Target, an IS4 family transposase from bacteria (possibly a single domain of it): MEVLLGFLTSIAANLLRITYLNRTEPNCSADSILTPLQIKVLAAESLENKRKIQHKFNTIAWAIHEIARLGGYLEHRKNTPIGITVLWRGWLELISLCRGWELREKLEKNTYFKPT

Starting design, a 65-residue minibinder: MSEEEKAKLLKRKIQKVVLKHLEKADDKIIKGDLGPEEYELELVRFLSNVKESTKKVVEEVKKLS

Predicted complex (target, then binder):
Amino acid sequence: MEVLLGFLTSIAANLLRITYLNRTEPNCSADSILTPLQIKVLAAESLENKRKIQHKFNTIAWAIHEIARLGGYLEHRKNTPIGITVLWRGWLELISLCRGWELREKLEKNTYFKPT
Amino acid sequence: MSEEEKAKLLKRKIQKVVLKHLEKADDKIIKGDLGPEEYELELVRFLSNVKESTKKVVEEVKKLS
């Protein structure tokens, strides 16, 4: 049970930090809170969306918006605030996508499982 | 209630506890326009609240037969 609590608490702490940074330093680099893999995956997902990009790449503002999109955030209303529940779901989705990316990289380095 | 059903229920309740306290903490930080020192205190309060609420949820689920 302590492992589950630690995992969920770490996600929540990251969300509190990113929402705080979005308020105080929205143009700060996303590297301050996200790993290089997380940023790469968010960028790849952003390209697939082909939706209007309103924030400078690799900023906190960009990262929180893209994470929200993964969580189901809809931009149809002007000035709709991003809710923490949407960010919670988006962060979980990001973790899952990063796991898939890591598994793909392991497969690419293994000659036995490579398709020919 | 089986032990497997209790475990699934406990996981669900802990997620709800964490999310509920997260929403409260996020509201305070944003609506209060907290500075760095108040933000750090609110983070500590969030962690304490989650631990305390989780203990209560664990005890409640253990009482289910």

The site is a largely helical, nonpolar surface of the target that includes Leu8, Ala12, Leu16, Ile84 and Trp88, with Met1 at one end and Thr19, Tyr20 and Arg23 at the other. The binder meets it with two helices and their connecting loop. None of these binders has been made or assayed, so all structures and binding effects are computational predictions.

The first mutant carries K51R in helix 2, where Lys51 has no persistent contact with the target. Predicted affinity is essentially unchanged, and the starting design remains the current lead. Arginine keeps the positive charge and likewise finds no steady partner.

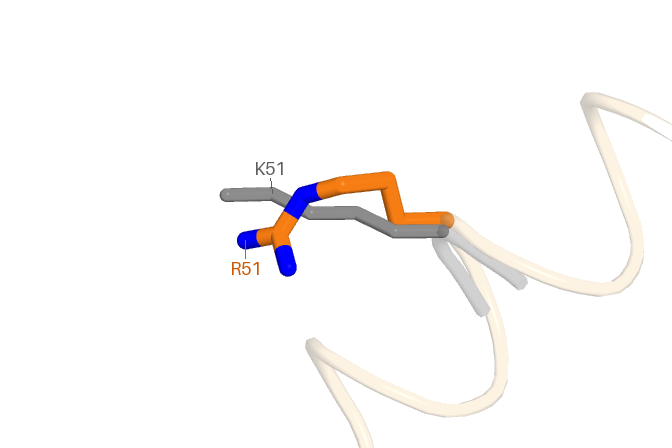
K51R, with no target residue near enough to draw; in all close-ups the old side chain is gray, the new one orange and target residues blue. Throughout, dashed lines are the polar contacts of just the one model drawn; the text counts only contacts that most of the models share.

The next mutant combines V18A, D26G and I30L in helix 1 with Y39M in helix 2. Val18 lies against target Leu8 and Trp88, Asp26 hydrogen-bonds to target Thr19 and touches Ile84, Ile30 grazes target Arg23, and Tyr39 rests on target Tyr20. Predicted affinity falls sharply. Leu30 reaches target Thr19 and Met39 adds target Leu16, but Ala18 and Gly26 make almost no contact. Lost packing and a helix-weakening glycine may both contribute.

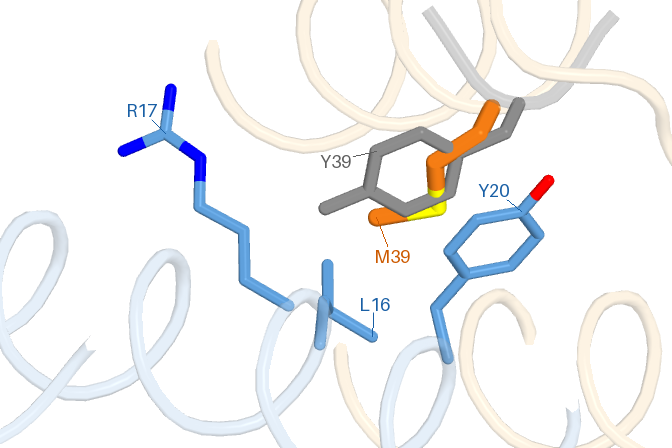
Y39M with target Leu16, Arg17 and Tyr20.

L34P alters the loop, where Leu34 forms a backbone hydrogen bond with target Arg23. The predicted effect is negative. Pro34 lacks that bond and only brushes target Tyr20 and Arg23, perhaps because its ring restricts the shape of the loop.

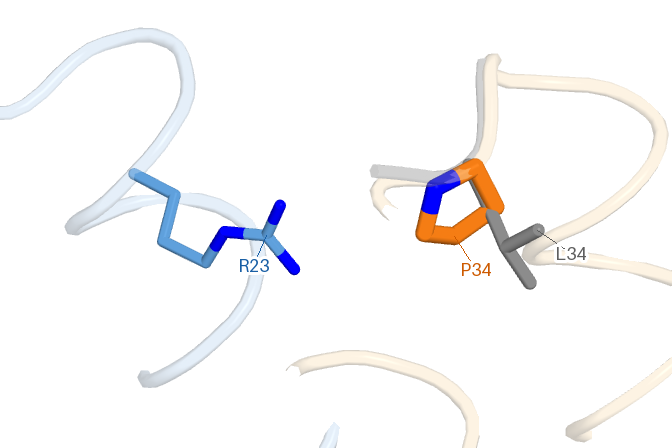
L34P with target Arg23.

E23L and L43Q are made together. In helix 1, Glu23 touches target Ile84 and hydrogen-bonds to Thr85; in helix 2, Leu43 skims target Leu16. The modelled interaction gets weaker. Leu23 keeps the packing but cannot form the hydrogen bond, Gln43 bonds to the backbone of target Ala13, and binder Leu19 leaves target Trp88. The new bond may not repay the cost of placing an amide on a nonpolar surface.

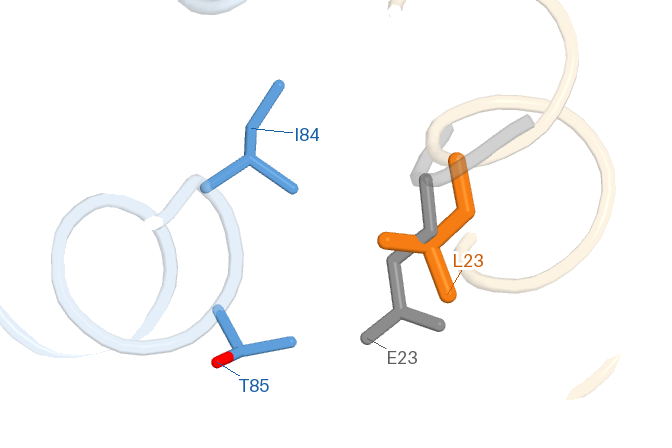
E23L with target Ile84 and Thr85.

Another mutant carries E23D, A25R, D26E and Y39V. Glu23 and Asp26 flank target Ile84 and bond to Thr85 and Thr19, respectively, while Ala25 sits against target Leu16 and Tyr39 against target Tyr20. Predicted affinity decreases greatly. Val39 retains its partner and Glu26 bonds to the target Ile84 backbone, but Asp23 and Arg25 scarcely engage. Binder Asp33 also loses its salt bridge to target Arg23, so several losses probably add up.

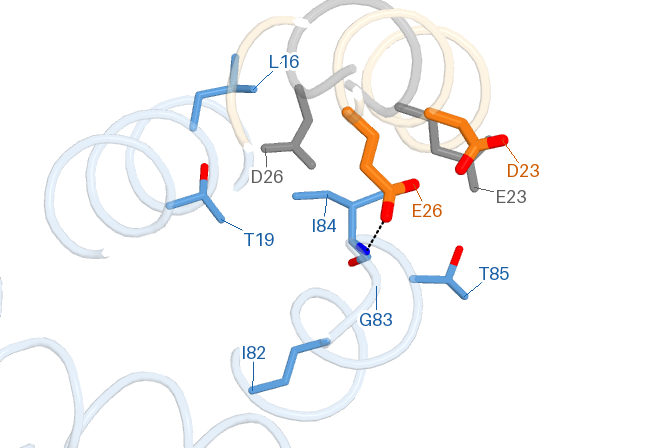
D26E and E23D with target Leu16, Thr19, Ile82, Gly83, Ile84 and Thr85.

Q15F, D26E, L34I and G35N span helix 1 and the loop. Gln15 contacts target Leu8, Asp26 and Leu34 bond to target Thr19 and Arg23, respectively, and Gly35 lies at the fringe of target Tyr20. The predicted effect is strongly negative. Phe15 adds target Trp88, Glu26 loses the hydrogen bond, Ile34 moves its backbone bond to target Tyr20, and Asn35 remains marginal. Binder Leu19, Leu22 and Glu23 each lose a packing partner, suggesting that helix 1 sits less well.

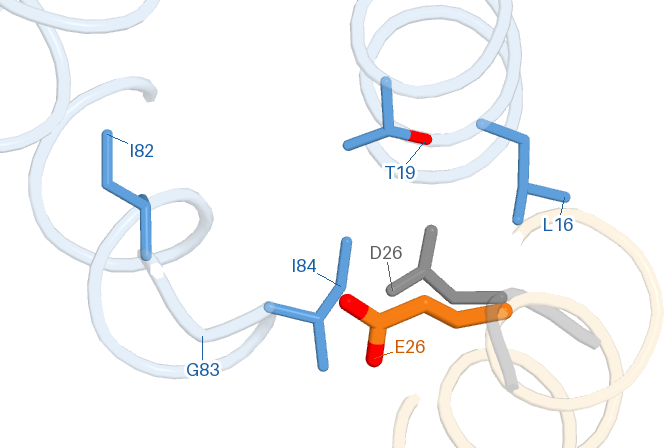
D26E with target Leu16, Thr19, Ile82, Gly83 and Ile84.

Y39I, on its own, replaces the helix 2 ring that rests on target Tyr20. Predicted affinity falls. Ile39 still touches that residue, and nearby contacts are both gained and lost, leaving no clear explanation. A flat aromatic ring may simply suit the target tyrosine better than a branched chain.

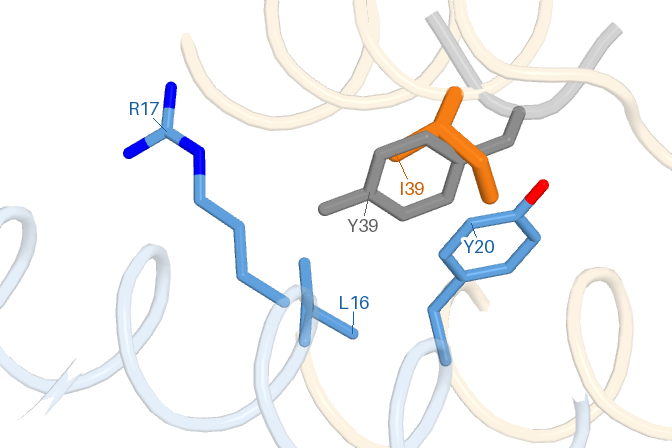
Y39I with target Leu16, Arg17 and Tyr20.

The following mutant has L10F, L22A, A25Y and L34F. Leu22, midway along helix 1, nestles among target Ala12, Leu15, Leu16, Ile84 and Trp88; Leu10, Ala25 and Leu34 meet target Met1, Leu16 and Arg23, respectively. The modelled interaction gets much weaker. Phe10 adds target Leu4, Tyr25 stays on target Leu16, and the Phe34 backbone bonds to target Tyr20. Ala22 hardly reaches its neighbors, and the resulting gap is a plausible, though not isolated, cause.

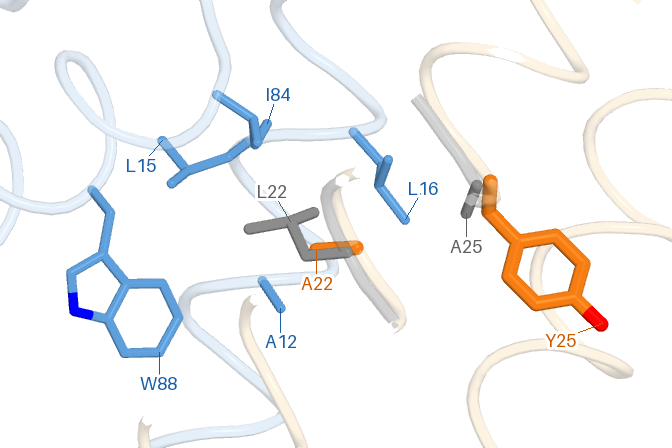
L22A and A25Y with target Ala12, Leu15, Leu16, Ile84 and Trp88.

Q15L and L22Q change the residue beside target Leu8 and the leucine in the central nonpolar pocket. Predicted affinity drops steeply. The complex cannot be modelled reliably, so new contacts are unknown, although burying a polar amide in that pocket would be expected to be costly.

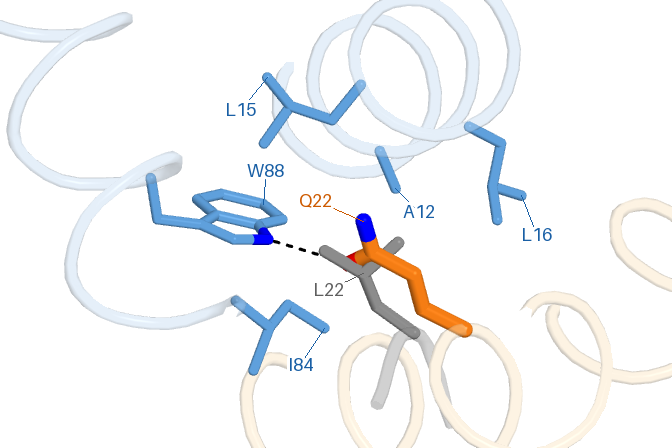
L22Q with target Ala12, Leu15, Leu16, Ile84 and Trp88.

I14W, A25V, L34F and V50S come next. Ile14, Ala25 and Leu34 engage target Met1, Leu16 and Arg23, respectively, and Val50 in helix 2 grazes target Leu5 and Thr9. A large decrease in affinity is predicted. Trp14 spreads over target Leu5, Leu8, Thr9 and Trp88, Val25 keeps its partner, Phe34 bonds to target Tyr20 through the backbone, and Ser50 stays peripheral. Binder Val18 loses target Leu8 and binder Leu22 loses target Trp88, so the bulky indole may displace existing packing.

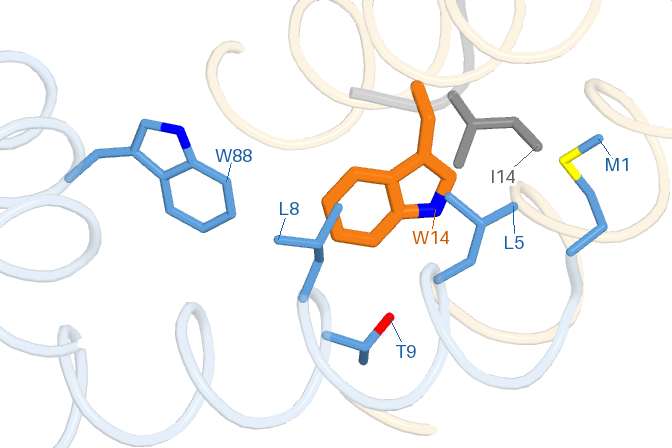
I14W with target Met1, Leu5, Leu8, Thr9 and Trp88.

A further mutant combines L10I, D26E, P36G and V50Q. Leu10 touches target Met1 and Asp26 meets target Thr19 and Ile84, whereas Pro36 and Val50 in helix 2 only skim the target. Predicted affinity falls a long way. No dependable binding geometry emerges, so the loss cannot be traced to particular contacts.

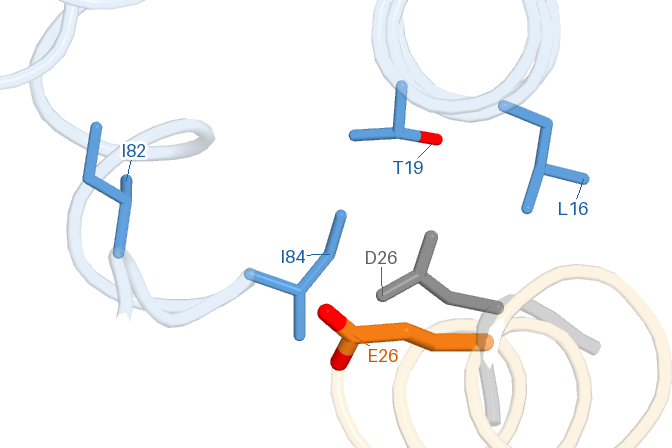
D26E with target Leu16, Thr19, Ile82 and Ile84.

D26N and I29K lie late in helix 1, where Asp26 bonds to target Thr19 and Ile29 lightly contacts target Leu16, Tyr20 and Arg23. The predicted effect is large and negative. Asn26 keeps target Ile84 but loses the bond, and Lys29 makes little contact. Removing a negative charge while adding a positive one may be unfavorable so near target Arg23.

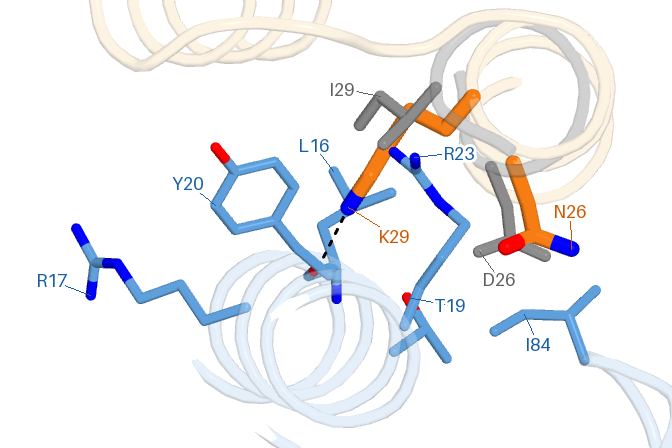
D26N and I29K with target Leu16, Arg17, Thr19, Tyr20, Arg23 and Ile84.

E23L, A25S, I29F and G35L form the next set. Glu23 meets target Ile84 and Thr85, Ala25 meets target Leu16, and Ile29 and Gly35 have only glancing contacts around target Tyr20. Predicted affinity decreases markedly. Ser25 and Phe29 both lie against target Leu16, and Leu35 stays marginal. Leu23 lacks the bond to target Thr85, binder Asp26 loses its own to target Thr19, and binder Val18 leaves target Leu8, which may reflect a shifted helix.

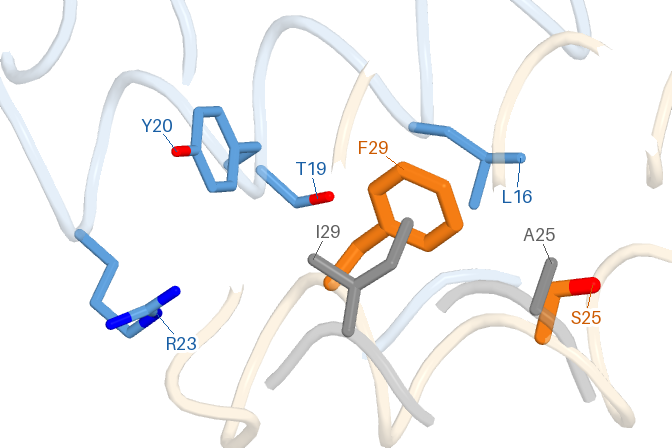
I29F and A25S with target Leu16, Thr19, Tyr20 and Arg23.

Q15L is then made alone, replacing the helix 1 glutamine beside target Leu8. Predicted affinity rises, and this mutant becomes the current lead. The new leucine contacts both target Leu8 and Trp88, a nonpolar patch that probably suits it better than an amide. This result points to L22Q as the damaging change in the earlier pair.

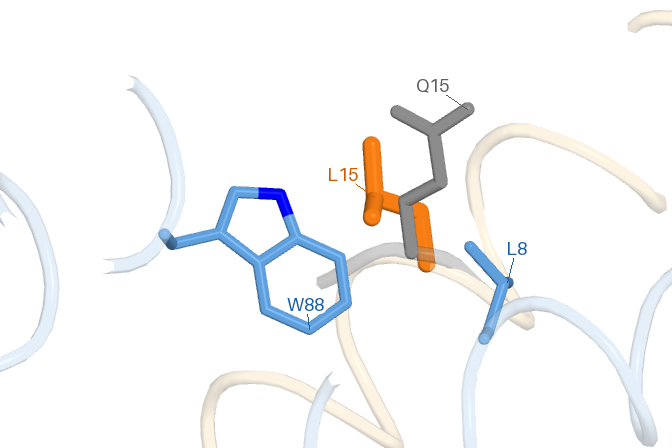
Q15L with target Leu8 and Trp88.

I30T and D33G are added to the current lead, in which Ile30 rests on target Thr19 and Asp33 in the loop forms a salt bridge with target Arg23. The modelled interaction gets stronger, and both changes are carried forward. Thr30 and Gly33 merely graze target Arg23, so the contacts do not explain the gain. Glycine may ease the turn, and an exposed salt bridge is often worth little.

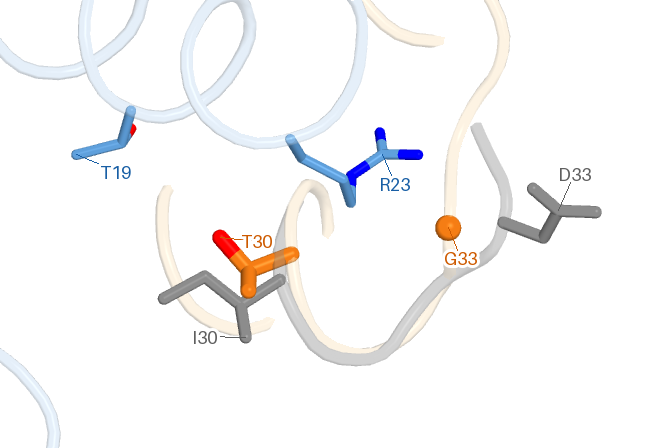
I30T and D33G with target Thr19 and Arg23.

D26F, G35S, L47F and K51R follow. Asp26 meets target Thr19 and Ile84, Gly35 skims target Tyr20, Leu47 in helix 2 skims target Thr9, and Lys51 has no steady partner. Predicted affinity increases, making this mutant the current lead. Phe26 covers target Thr19, Gly83, Ile84 and Leu87, Phe47 settles against target Thr9, and Arg51 remains unengaged. Backbone bonds from Ser35 and Leu34 now go to target Tyr20. Broader nonpolar burial may outweigh the lost Asp26 hydrogen bond, although no single change can be credited.

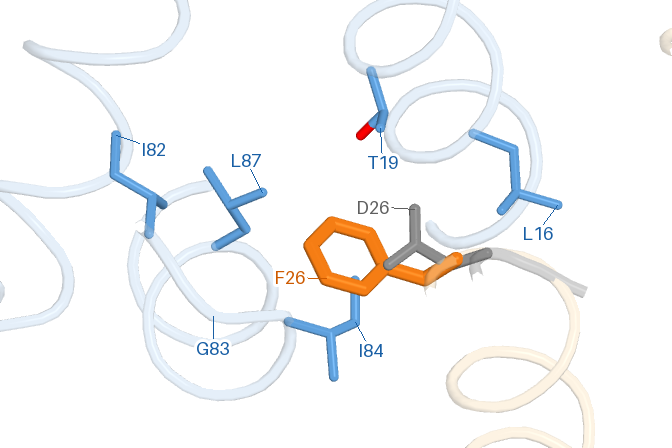
D26F with target Leu16, Thr19, Ile82, Gly83, Ile84 and Leu87.

This last mutant is the best overall. It carries Q15L, D26F, I30T, D33G, G35S, L47F and K51R, has a confidently modelled interface, and is predicted to bind far more strongly than the starting design.

Final design: MSEEEKAKLLKRKILKVVLKHLEKAFDKITKGGLSPEEYELELVRFFSNVRESTKKVVEEVKKLS

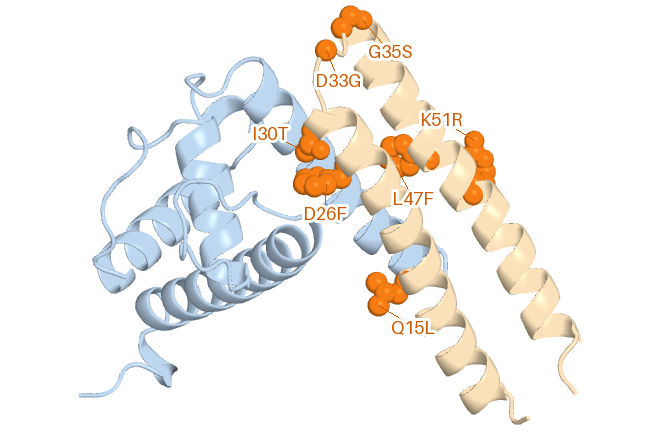
The final complex, with the target pale blue, the binder pale orange and side chains that differ from the start as orange spheres.

For this target, the predictions favor a continuous nonpolar face on binder helix 1. Leu22 fills the pocket among target Ala12, Leu16, Ile84 and Trp88, while binder Leu15, Val18 and Leu19 cover the target Leu8 and Trp88 patch. The best design also places Phe26 by target Ile84 and Leu87, and uses helix 2 aromatics: Tyr39 against target Tyr20, Phe46 against target Ala12 and Leu16, and Phe47 against target Thr9. Its loop makes backbone hydrogen bonds to target Tyr20, and the salt bridge to target Arg23 appears dispensable.

The predictions disfavor glutamine at binder position 22, proline at 34 and isoleucine at 39. With less certainty, since they appear only alongside other changes, they also argue against alanine at 18 or 22, tryptophan at 14, lysine at 29, leucine at 23, and glycine, glutamate or asparagine at 26.